A phenylalanine in a surface loop of the target, a bacterial YHS domain-containing protein, lay at the centre of the site addressed by a 76-residue minibinder. All structures and binding outcomes described here were computed, and none was measured.

Target sequence: MSKTTLTDGSPVTPDHREINPATGQQKGYVVLSAEERAKGFVRPVRRTYVHSKCGVATTMGQAIAETYARQPDFYSGTFCVGCRPHFPVGEDGEFVWDDGSKVGT

Starting binder sequence: SLVEELRREFSRLFPKLAPHFDEFLRLARRLRGYDQYMEALEEIAKRHGINPGLISDEDVFEIFEAFREARRRLRQ

Modelled complex:
Amino acid sequence: MSKTTLTDGSPVTPDHREINPATGQQKGYVVLSAEERAKGFVRPVRRTYVHSKCGVATTMGQAIAETYARQPDFYSGTFCVGCRPHFPVGEDGEFVWDDGSKVGT
Amino acid sequence: SLVEELRREFSRLFPKLAPHFDEFLRLARRLRGYDQYMEALEEIAKRHGINPGLISDEDVFEIFEAFREARRRLRQ
């Protein structure tokens, strides 16, 4: 039983990290499976974050938001819709939630 | 020791990469998330002529969790 899936619940594919050059986003994103996320959250489920350096807000999908809430250290970075590449998350990261706390902590 | 537990688990999950565990261990000190673990393993595979397609996402999650647990056990 895999504990990870793509955001739509399907099995992770080898090409999921390929970048769409028009958007700067990955073809697919790995999340904790719905079963893993159902075990409970250690953080509030939050979908909107701000890139501190550019000020632009980005909204993530529900499955990614729940993955952060279940396991805050799962990801090393997230996408900025304003800047278009991924940047770090975590204590030293570049993204904050609306209350100013760091995404990925 | 925790390092030898991690070596054993790494070797079980990635038999072709087992000789490069110490290289991975050095990188892992600076890695944060599952995604960086995947990238590091693929890069080590490429560097040593090993097909990176042998690295499954499930095995990467297993080794990521093993390192996460090891760090938890080291906290005082």

That phenylalanine, target F74, was surrounded by binder Y34 on helix 3 and F61 and F64 on helix 4. Binder R32 and D35 hydrogen-bonded to the same target loop, while binder E39 and E42 formed salt bridges with target R17. Each round mutated the best design so far, termed the reference, which was initially the starting binder.

In round 1, predicted affinity for the G33H/E39Q/F61Y variant went down. In the reference, binder loop residue G33 skirted target D73 to S76, E39 paired with target R17, and F61 lay against target K3, T4, L32 and F74. The variant could not be placed reliably, and no single mutation could be blamed.

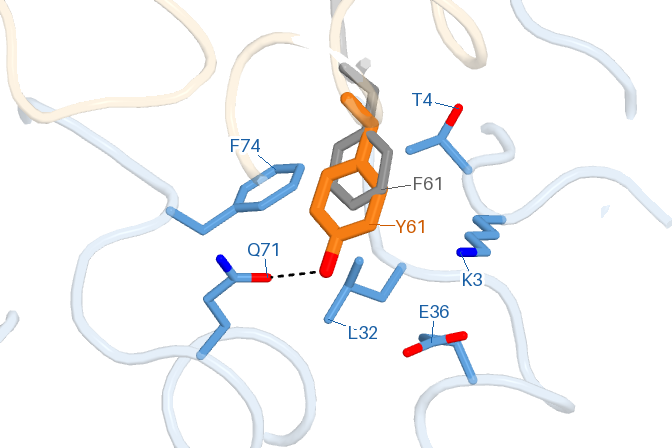
Binder F61Y near target K3, T4, L32, Q71 and F74, with the old side chain gray, the new one orange and target residues blue. The close-ups each come from a single predicted structure, whose polar contacts are dashed; some don't hold up in repeat predictions, and the text doesn't count them.

Round 2 tested D35N/E39D/F64Y, which was dropped for weaker predicted binding. The mutations neutralized binder D35, a hydrogen-bond partner of target S76, shortened an acid paired with target R17, and added a hydroxyl beside target F74. Their effects could not be separated, and the variant's binding geometry was uncertain.

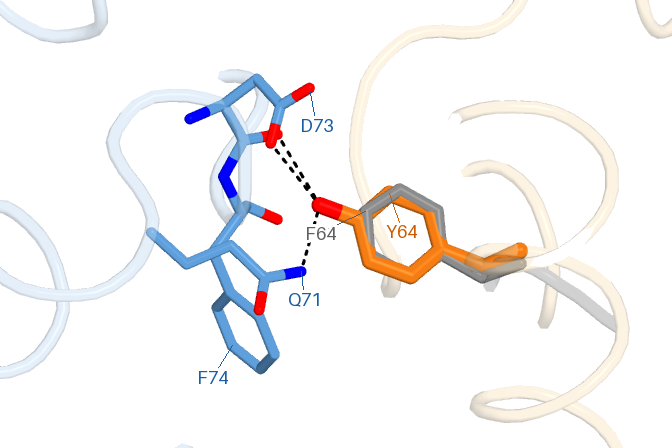
Binder F64Y with target Q71, D73 and F74.

In round 3, R32S/Q36E/E65S was flagged for lower computed affinity. Binder R32 had reached from its loop to hydrogen-bond with the target backbone at P72, Y75 and G104, Q36 had rested on target S76, and E65 had hydrogen-bonded to target Q71. Serines were probably too short to preserve these bonds, although no dependable complex was obtained.

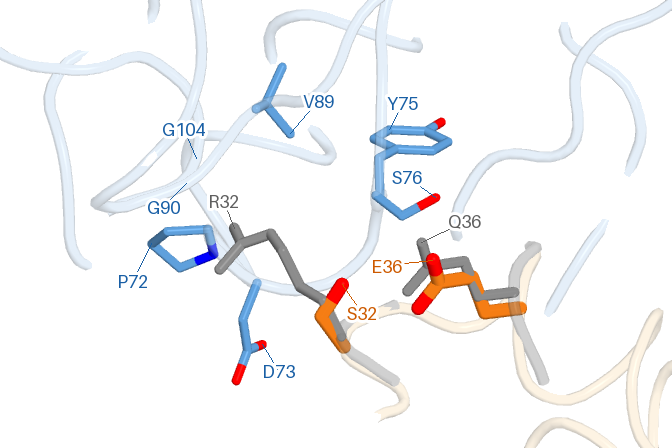
Binder R32S and Q36E with target P72, Y75, S76 and G104.

In round 4, R32F alone was classed as lowering predicted affinity. Its placement was unresolved, but a phenyl ring cannot donate the hydrogen bonds that arginine offers to backbone carbonyls. Bulk against target D73, S76 and V89 therefore seemed insufficient.

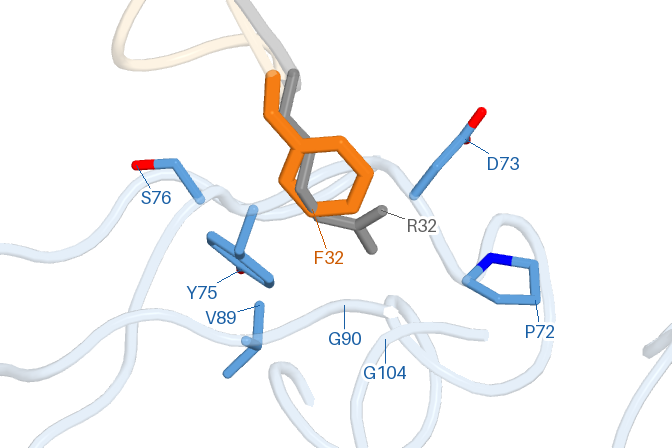
Binder R32F with target P72, Y75, V89 and G104.

Round 5 set D35E against the reference, and predicted binding was a tie. The longer side chain gave up the hydrogen bonds to target S76 and only grazed target H16, R17, Q26 and V30. Keeping the negative charge may have mattered more than keeping those bonds. The mutation was not adopted.

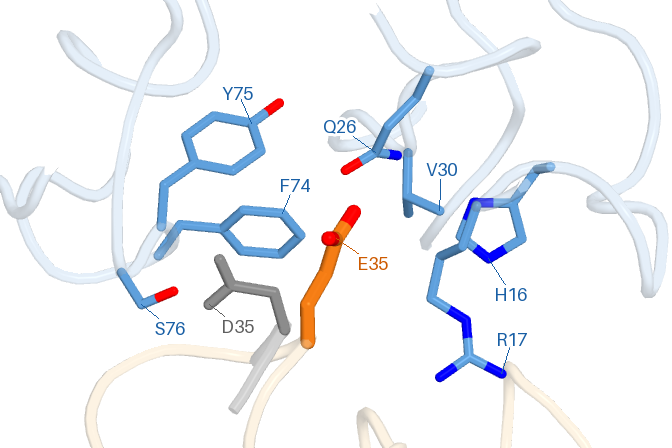
Binder D35E with target H16, R17, V30 and S76.

Following D35S in round 6, the binder was predicted to bind more weakly. No trustworthy arrangement emerged. Serine can still form hydrogen bonds but is short and neutral, so the contrast with glutamate suggested a preference for a carboxylate here.

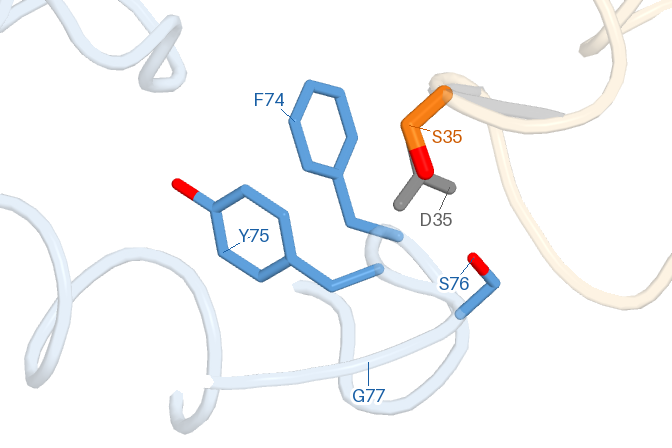
Binder D35S, superposed on the reference pose, with target F74 to G77.

In round 7, predicted affinity fell for R32F/M38W/R68Y. Besides repeating R32F, the variant enlarged binder M38, which lay against target R17, and removed the charge with which binder R68 paired with target D73. Its orientation was uncertain, and R32F alone might have accounted for the loss.

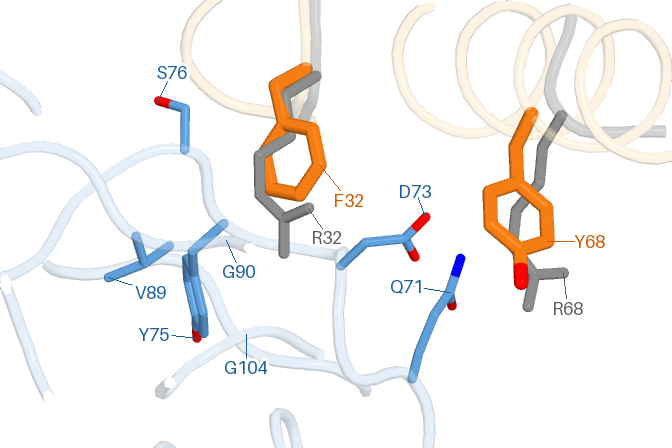
Binder R32F and R68Y with target Q71, D73, Y75 and V89.

The round 8 variant, G33Y/Q36F/M38Y, was set aside as a poorer predicted binder. It introduced rings where the reference had smaller residues beside target D73 to S76 and R17. Crowding was plausible, but the model was too uncertain to show it.

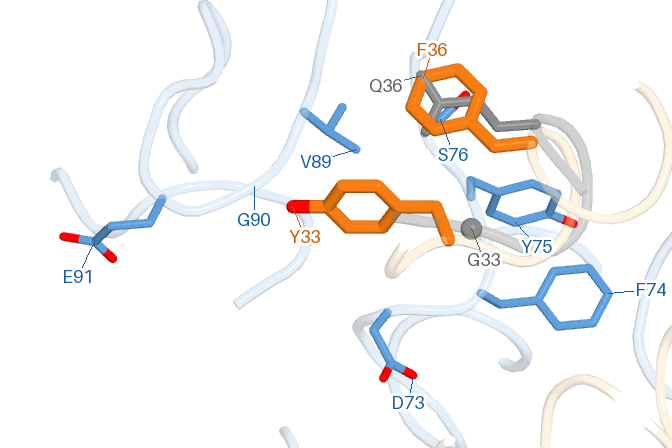
Binder G33Y and Q36F with target D73 to S76 and V89.

In round 9, F64Y registered no clear change in computed affinity. The ring stayed against target F74, and the tyrosine gained hydrogen bonds to target Q71 and D73, perhaps only repaying the cost of removing water from its hydroxyl. Binder F64 was retained.

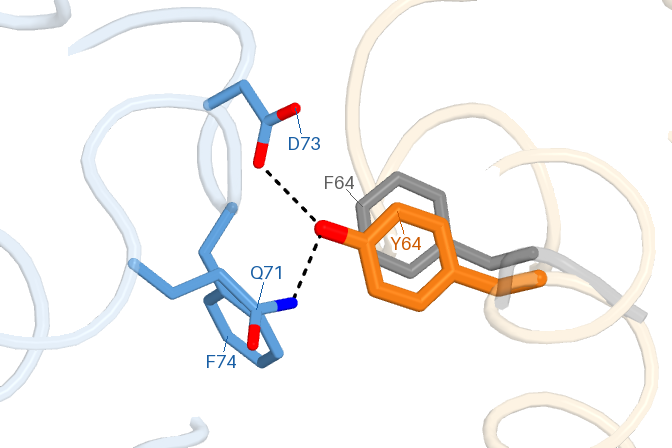
Binder F64Y beside target Q71, D73 and F74.

In round 10, E58D was classed as preserving predicted affinity. Binder E58 on helix 4 had scarcely reached target S2, whereas aspartate hydrogen-bonded to target S2, T4 and the K3 backbone. Neighbouring binder D57 lost its bond to target T4, suggesting an exchange of contacts without net benefit. The reference was unchanged.

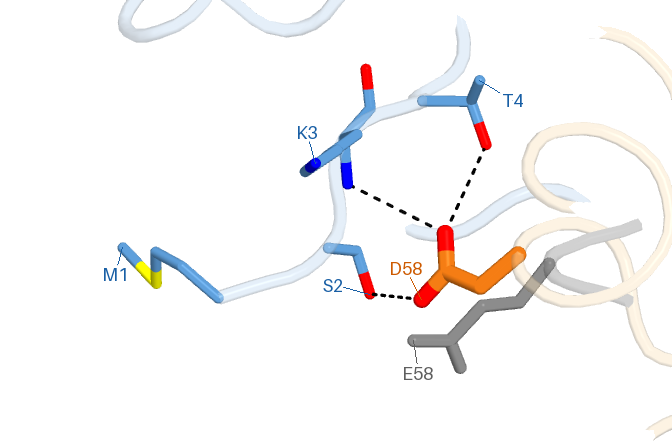
Binder E58D with target S2, K3 and T4.

Round 11 compared F61Y with the reference, and the predicted advantage went to the variant. Tyrosine kept the packing against target K3, T4, L32 and F74 and added a hydrogen bond to target Q71, the likely source of the gain. The variant became the reference. The loss in round 1 thus appeared to involve G33H, E39Q or both.

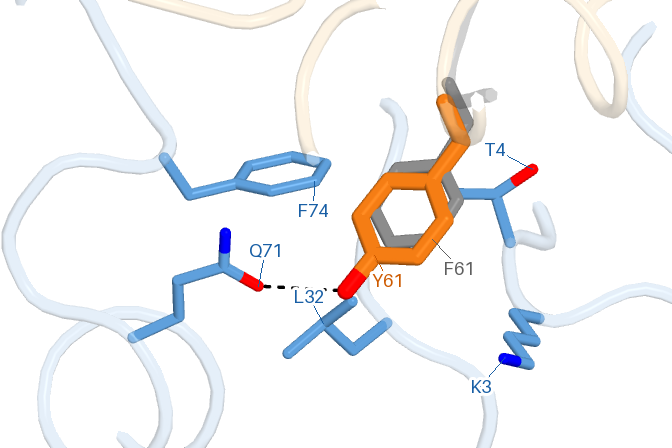
Binder F61Y with target K3, T4, L32, Q71 and F74.

Following D57I/Y61S/R68N in round 12, the binder was expected to bind far more weakly. The mutations removed the carboxylate bonded to target S2 and T4, the ring against target L32 and F74, and the charge paired with target D73. No convincing complex was found, and the loss could not be apportioned.

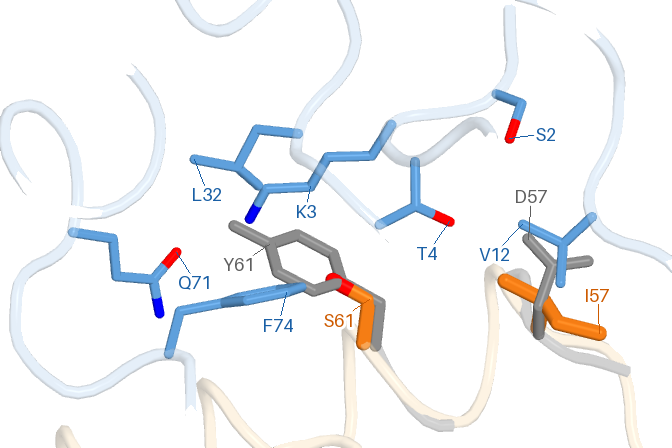
Binder Y61S and D57I with target S2, T4, V12, L32 and F74.

In round 13, predicted affinity for D35L dropped sharply. Leucine has neither the charge of aspartate nor a side chain able to hydrogen-bond to target S76. Although the variant could not be positioned with confidence, the result fitted the inferred preference for an acid.

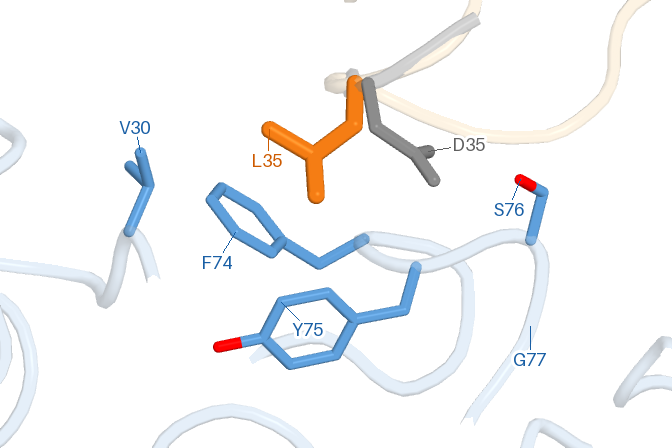
Binder D35L with target V30, Y75 and S76.

Round 14 tested Y61L, which was rejected for much weaker predicted binding. Leucine kept hydrophobic character but lacked both the hydroxyl that reached target Q71 and the flat ring beside target F74. The geometry was unresolved, but since phenylalanine had also supported an interface, aromatic shape probably mattered.

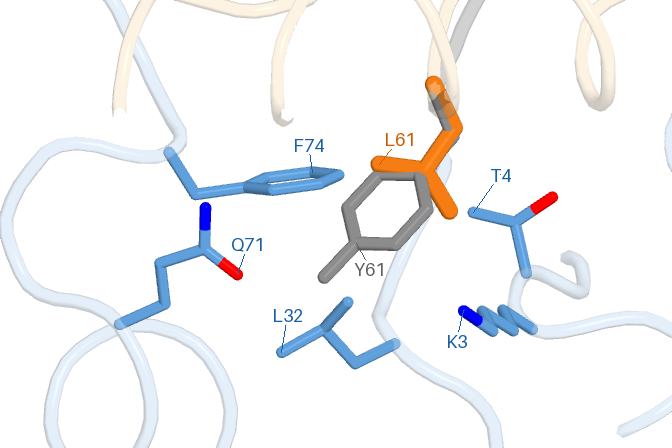
Binder Y61L with target T4, L32, Q71 and F74.

In round 15, computed affinity for E58R was essentially flat. Glutamate and arginine both leaned on target S2, and tolerance of the reversal suggested that charge counted for little at this position. Binder E58 was kept.

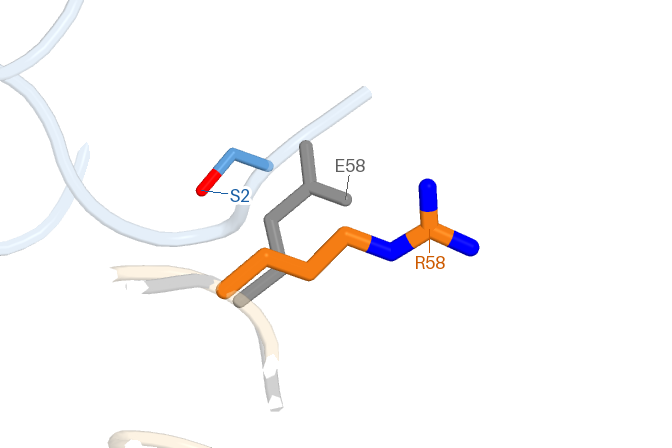
Binder E58R with target S2.

In round 16, Y34H was classed as enhancing predicted affinity. Histidine kept the packing and backbone-to-backbone hydrogen bond with target F74 but lost contact with target V30. Binder D35 gained packing against target Y75, as did binder F64 against target D73, while binder D57 lost its bond to target T4. The smaller ring may have let the binder settle against the loop. Y34H was carried forward with F61Y.

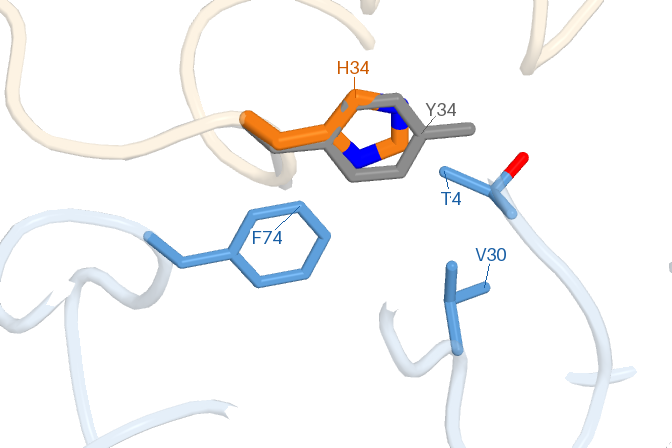
Binder Y34H with target T4, V30 and F74.

Round 17 set M38L/E65N/R68D against the reference, and the prediction favored the variant, which was adopted. Binder L38 nestled against target R17, which methionine had only brushed in the reference, and binder N65 preserved the hydrogen bond to target Q71. However, R68D replaced a salt bridge to target D73 with a nearby like charge, and binder D35 lost its packing against target Y75. These contacts did not readily explain the gain, and no mutation could be credited individually.

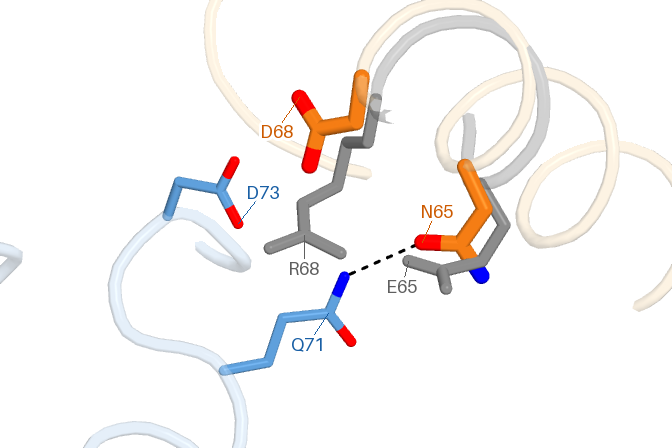
Binder R68D and E65N with target Q71 and D73.

The best design overall was Y34H/M38L/F61Y/E65N/R68D, which had a confidently modelled interface and was predicted to bind far better than the start.

Final binder sequence: SLVEELRREFSRLFPKLAPHFDEFLRLARRLRGHDQYLEALEEIAKRHGINPGLISDEDVYEIFNAFDEARRRLRQ

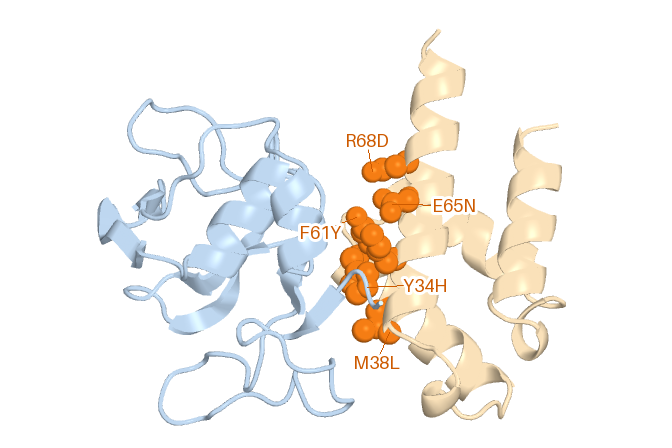
The final complex, with the target pale blue, the binder pale orange and side chains that differ from the start as orange spheres.

Overall, the predictions favored a binder that enclosed target F74 with rings and hydrogen-bonded to the surrounding loop. On the binder, this meant arginine at 32 for the target backbone, histidine in preference to tyrosine at 34, an acid at 35, and tyrosine at 61 to combine packing with a bond to target Q71. Phenylalanine and tyrosine served about equally at 64, and position 58 accepted either charge. Binder L38, N65 and D68 were supported only as a set, and the salt bridge from binder E42 to target R17 persisted untested. The predictions disfavored phenylalanine at 32, serine or leucine at 35, leucine at 61, and rings introduced together at 33, 36 and 38. Additional hydrogen bonds alone did not reliably improve predicted binding.